# Fitting a minibinder to a sesquiterpene synthase

A surface that mixes charged, polar and greasy side chains poses a chemical problem: a partner must cover the nonpolar groups while giving the polar ones a substitute for the water they lose. Here that surface belongs to a lamiid sesquiterpene synthase, possibly a single domain of it, and the partner is a 78-residue helical minibinder.

Target sequence: MLDRLLILEVASIESEWLRVTLHKWLDDEYCPEDTNIEISKVAANSYYKSLVEGETDIGDILLKMASELESISYQDSFHGAFSSANAAVNLIIQRIGQL

Starting binder: NLSKEEKKERRRELILQMYYENLKYETQKKEKYQEVKEEGEEAEEAIKKVKEEIKELRKEYKEKFKDLKEEYKELAAQ

All structures and outcomes here are unverified predictions from a structural model. Each mutant is built from, and compared with, the best design so far, called the template. Changes are always in the binder.

## 1. R12D/I15G/I47R

Is R12D/I15G/I47R bad news for predicted binding? Yes, very bad news. D12 loses the salt bridge to target D57, and G15 has no side chain to lay against target G59 and L63. R47 keeps target F78 but lets go of Y30 and C31. Lost charge pairing and lost nonpolar cover could both contribute. The starting design remains the template.

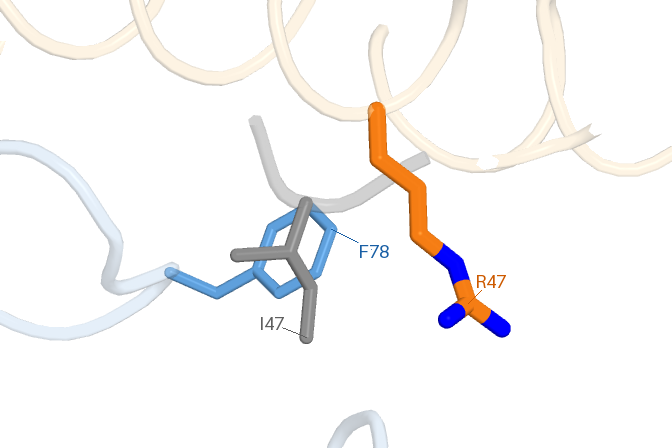
I47R near target F78, with the old binder laid onto the new pose; old side chains are gray, new ones orange and target residues blue. Each close-up shows one of several predicted models, with close polar atoms joined by dashes; the description keeps to bonds found in a majority of the models.

## 2. N22H/K29R/K30E/Y33F

Does N22H/K29R/K30E/Y33F do anything to predicted binding? Yes, it weakens it greatly, leaving no reliable placement for the binder. In the template, N22 hydrogen-bonds to target S83 and N86, while K29 and Y33 bond to the target's backbone. K30 pairs with target E29, which a glutamate would probably repel, but no single change can be blamed.

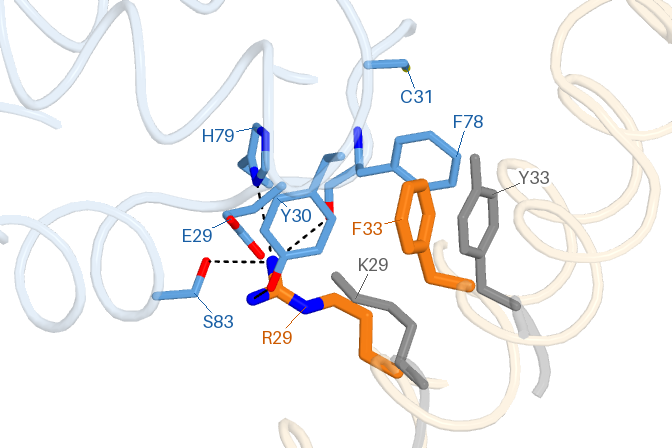
K29R and Y33F with target E29, Y30, C31, F78, H79 and S83.

## 3. K29F/Y72V

What is the expected outcome of K29F/Y72V? Probably much diminished binding, again with no dependable pose. Phenylalanine cannot replace the hydrogen bond from K29 to the backbone of target F78. Valine likewise cannot replace the one from Y72 to target D60. Losing polar anchors far apart on the site may leave the binder poorly located.

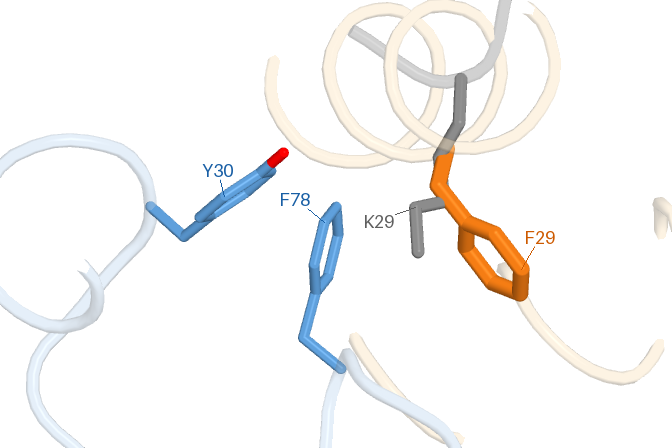
K29F beside target Y30 and F78.

## 4. M18L/K69M

Is M18L/K69M predicted to improve on the template? Yes, it is an improvement, and it becomes the template. Position 69 trades a salt bridge with target E70 for packing against target G59, L62 and L63, a nonpolar patch that plausibly suits flexible methionine. The binder shifts: position 18 moves from target L63 and F82 to N86, and I15 loses its hold. The two changes cannot be credited separately.

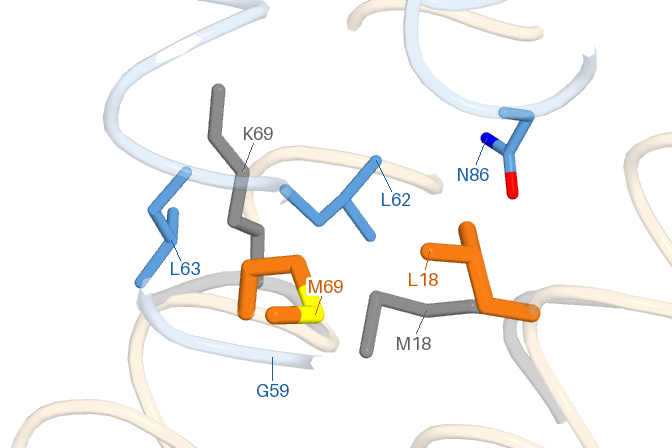
K69M and M18L with target G59, L62, L63 and N86, the old binder laid onto the new pose.

## 5. Y33Q/I54L/R58K

Does Y33Q/I54L/R58K spell trouble for predicted binding? Yes, serious trouble, and the template stays. Each new side chain keeps its partners: Q33 touches target Y30 and F78, L54 touches F78, and K58 bonds to the backbone of target S77 and H79. Binder L18, K30 and Y72 lose contacts elsewhere, but the contacts do not clearly explain so large a drop.

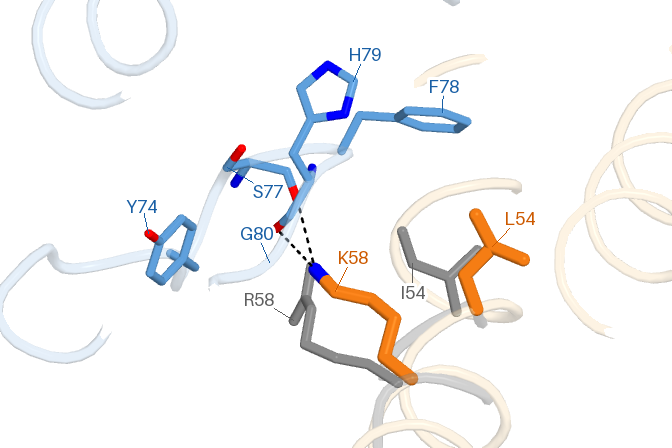
R58K and I54L with target Y74, S77, F78, H79 and G80.

## 6. K30H/I54L/Y72A

Does K30H/I54L/Y72A affect predicted binding at all? Yes, it weakens it, so the template stands. H30 still hydrogen-bonds to target E29 but lacks lysine's salt bridge, as expected of a mostly neutral side chain. L54 leaves target F78. As the pose shifts, A72 touches target L63, without tyrosine's hydrogen bonds to target D57 and G59.

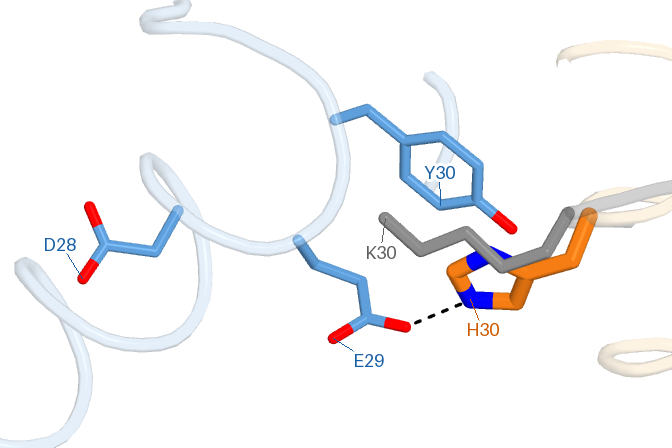
K30H beside target D28, E29 and Y30.

## 7. Y19K/N22D

What should be expected of Y19K/N22D? Probably improved binding, and this mutant becomes the template. Y19 and N22 rest against target N90 and N86, respectively. Their replacements both pack against target F82 and hydrogen-bond to N86, whose amide can accept from lysine and donate to aspartate; D22 also touches target S83. The binder shifts, returning I15 to target G59 and L63, and L18 to F82, which may also help.

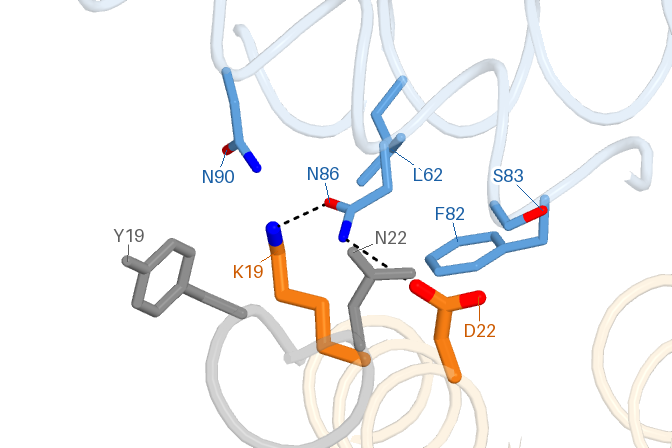
N22D and Y19K with target L62, F82, S83, N86 and N90.

## 8. I47Y/M69F/Y72I

Is I47Y/M69F/Y72I a predicted improvement on the template? No, it is a long step backward, even though Y47 adds hydrogen bonds to target E33 and the backbone of D76. F69 keeps target L63 but exchanges A66 and S67 for F82, I72 stays on L63, and binder K73 loses its salt bridge to target E70. The rigid rings may fit less well than the side chains they replace.

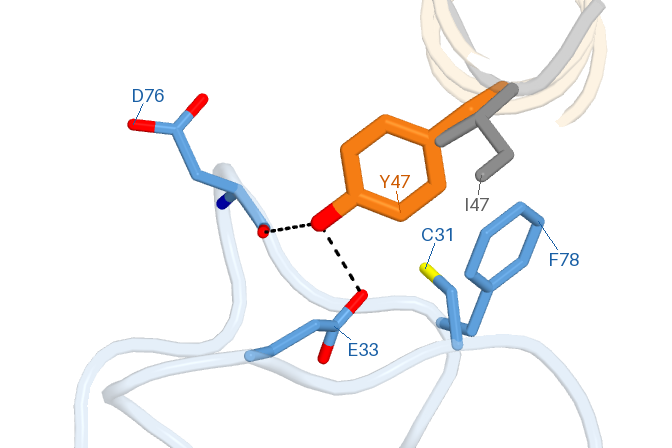
I47Y with target C31, E33, D76 and F78.

## 9. K29F/I54K

Is K29F/I54K bad news for modelled binding? Yes, very. K54 reaches the backbone of target S77 and H79, and F29 packs against target Y30 and F78. However, the hydrogen bond from position 29 to the F78 backbone disappears, binder E26 releases target S83, and binder K30 loses its packing on target E29 and Y30. The new contacts apparently cannot replace this network.

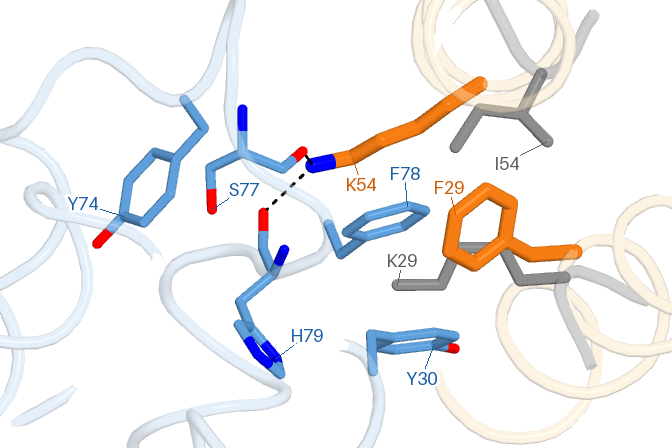
I54K and K29F with target Y30, Y74, S77, F78 and H79.

## 10. L18Y/K29V/R58I

Does L18Y/K29V/R58I make any difference to predicted binding? Yes, it weakens it sharply. Y18 spreads from target F82 onto L62, L63 and N86. Meanwhile V29 and I58 give up hydrogen bonds to the target's backbone, at F78 and at Q75 and S77 respectively. These nonpolar side chains cannot donate to the loop's carbonyls, a plausible cost, though Y18 may share the blame.

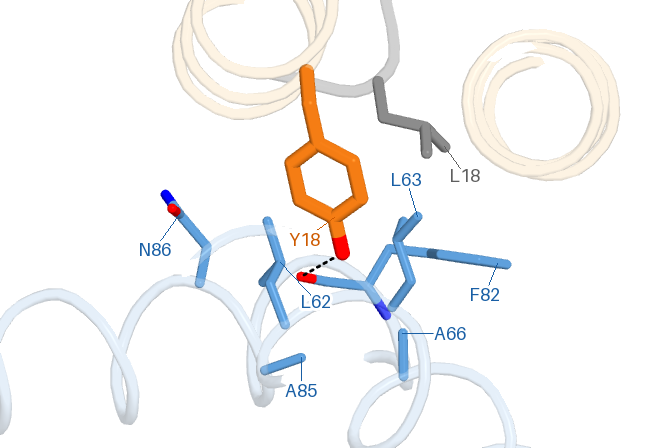
L18Y with target L62, L63, A66, F82, A85 and N86.

## 11. R11K/I54V/R58K/K62A

What outcome is expected for R11K/I54V/R58K/K62A? Probably improved binding, so all four changes enter the template. K11 keeps the salt bridges to target D57 and D60 and adds packing on D60 and L63. K58 keeps the bond to the backbone of target S77, swaps Q75 for Y74, and packs on Y74. V54 and A62 have no lasting target contact. Lysine's pairing of charge with a greasy stem may help, although R58K also appears in the much weaker mutant 5.

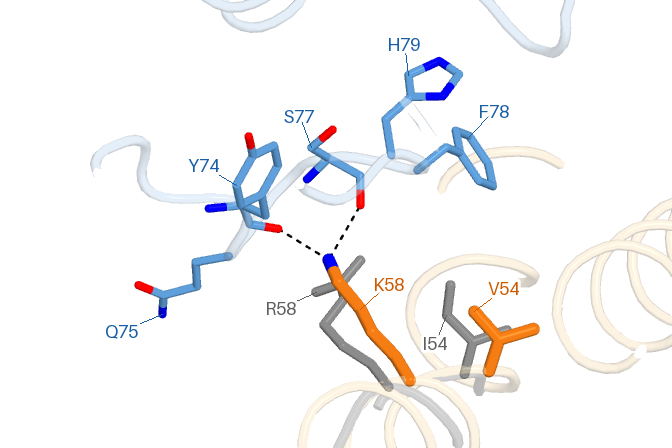
R58K and I54V with target Y74, Q75, S77, F78 and H79.

## 12. Y25E/K29E/Y33K/K58Y

Is Y25E/K29E/Y33K/K58Y predicted to outdo the template? No, it falls far behind and finds no trustworthy pose. It removes both lysines that bond to the target's backbone around Y74, S77 and F78, along with the ring that rests on target Y30. The added glutamates may also be unwelcome near the target's acidic loops.

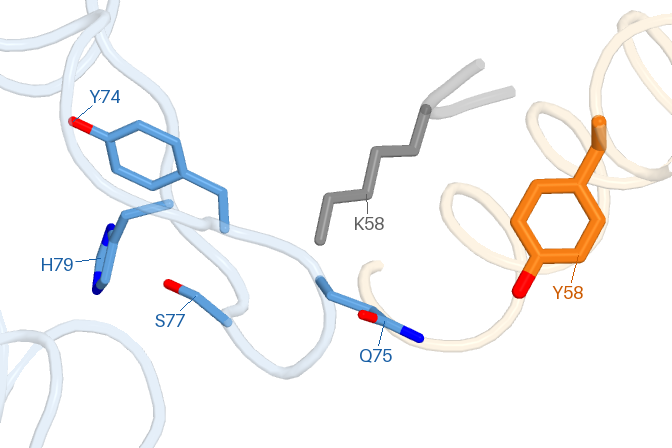
K58Y with target Y74, Q75, S77 and H79, the mutant laid onto the earlier design's pose.

## 13. I15V/L18F/D22E/K30Q

Does I15V/L18F/D22E/K30Q bode ill for predicted binding? Yes, the loss is large. V15 keeps target G59 and L63, and F18 adds L63 to its contact with target F82. But E22 loses the hydrogen bonds to target S83 and N86, perhaps because it is too long. Neutral Q30 hydrogen-bonds to target E29 and Y30 but cannot form the salt bridge.

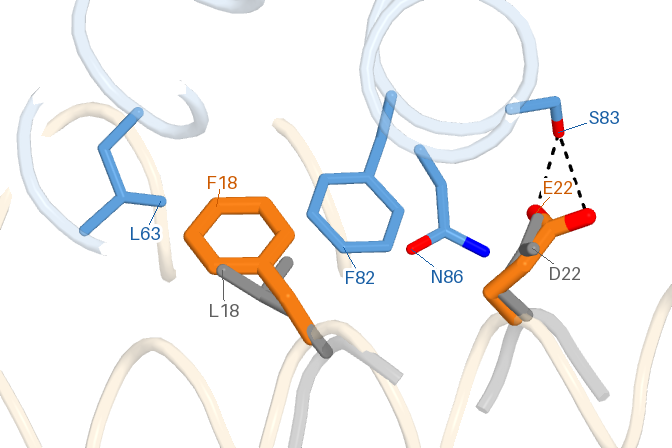
D22E and L18F with target L63, F82, S83 and N86.

## 14. L18Y/Y72T

Does L18Y/Y72T alter predicted binding? Yes, it weakens it greatly, and the contacts do not show why. Y18 keeps target F82 and adds L63, while T72 still touches L63. A ring may crowd position 18, or threonine may cover L63 less fully than tyrosine.

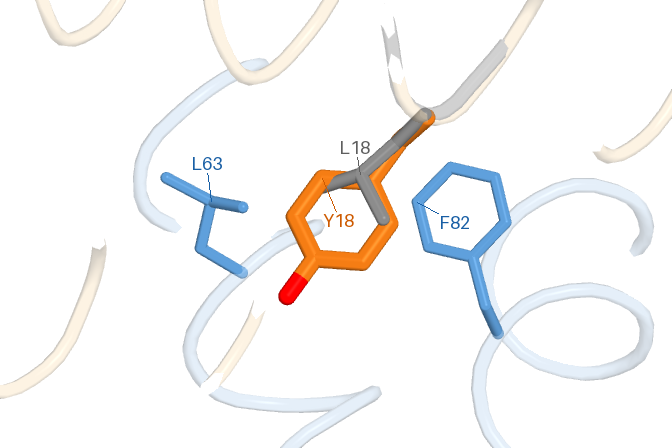
L18Y against target L63 and F82.

## 15. V50A/K58R

What is the likely outcome of V50A/K58R? Probably unchanged binding, so the template stays. A50 still touches target F78, and binder Y33 and V54 now join it there. R58 bonds to the backbone of target S77 and H79, in place of Y74 and S77. This loop seems to accept either long, positive hydrogen-bond donor.

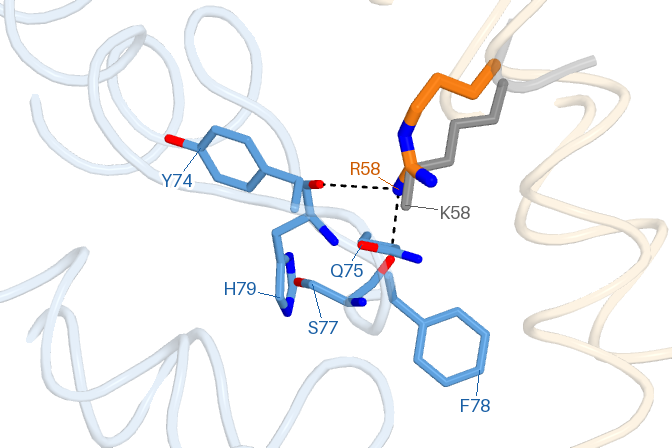
K58R with target Y74, Q75, S77, F78 and H79.

## 16. I15L/Y25A/M69I/Y72D

Is I15L/Y25A/M69I/Y72D a predicted advance on the template? No, it is a large step backward. L15, I69 and D72 only graze the target helix bearing L63, whereas their predecessors pack against it, and A25 loses an already faint contact. Binder K11 also releases target D57 and L63. This patch appears sensitive to shape, and an aspartate is probably poor cover for leucine.

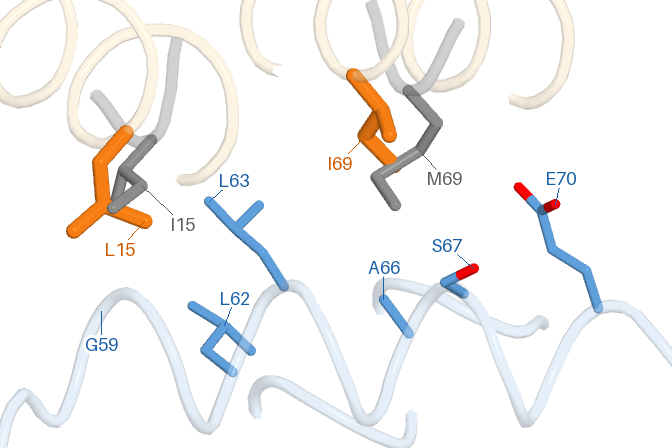
M69I and I15L with target G59, L62, L63, A66, S67 and E70.

## 17. Y33F/E38D/V50A

Is Y33F/E38D/V50A bad news for predicted binding? No, it is good news, and the changes are kept. F33 packs against target F78 as well as Y30, and A50 stays on F78. Binder V54 gains that ring as I47 leaves it, while position 38 stays clear of the target. V50A also appears in the neutral mutant 15, hinting that the nonpolar F33 ring helps, but nothing isolates it, and mutant 2 fares badly with it.

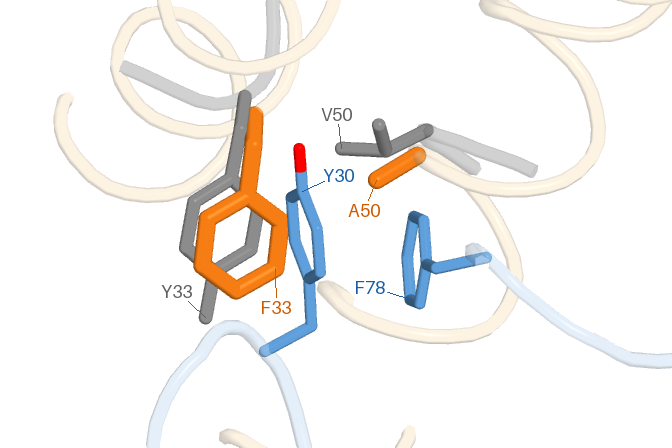
Y33F and V50A against target Y30 and F78.

## What the target wants

Mutant 17 is the best design overall, predicted to bind far better than the start and with a confidently modelled interface. It carries R11K/M18L/Y19K/N22D/Y33F/E38D/V50A/I54V/R58K/K62A/K69M.

Final binder: NLSKEEKKERKRELILQLKYEDLKYETQKKEKFQEVKDEGEEAEEAIKKAKEEVKELKKEYAEKFKDLMEEYKELAAQ

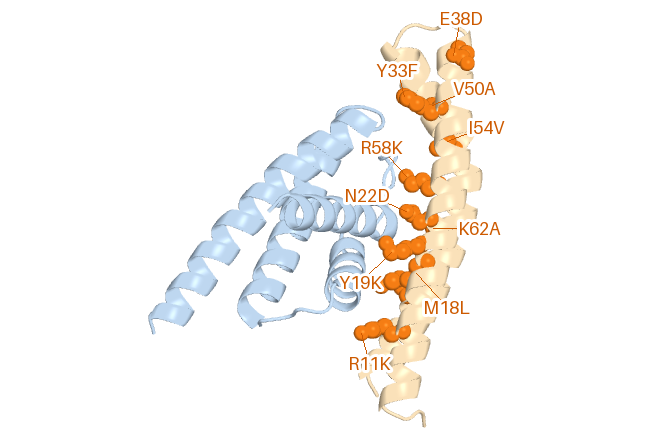
The final complex, with the target pale blue, the binder pale orange and side chains that differ from the start as orange spheres.

Because the changes come in groups, these preferences are inferences. Along the target's helices, the predictions favor binder I15 and Y72 against target L63, binder L18 and F65 against target F82, and flexible M69 against target A66 and S67. Binder K19 and the short D22 supply hydrogen bonds to target N86, with D22 and E26 also engaging target S83.

At the loops, the predictions favor an aromatic ring at binder position 33 against target Y30 and F78, supported by nonpolar I47, A50 and V54. The target's backbone there suits lysine at binder position 29 and lysine or arginine at 58. Positive side chains meet the surrounding acids: binder K11 pairs with target D57 and D60, K30 with E29, K51 with E33, and K73 with E70.

The predictions disfavor mutants that replace binder I15, K29, K30 or Y72, put a ring at 18, lengthen D22 or remove the charge at 58. Extra contacts seem a poor trade when they cost an established salt bridge or hydrogen bond near the target's loops.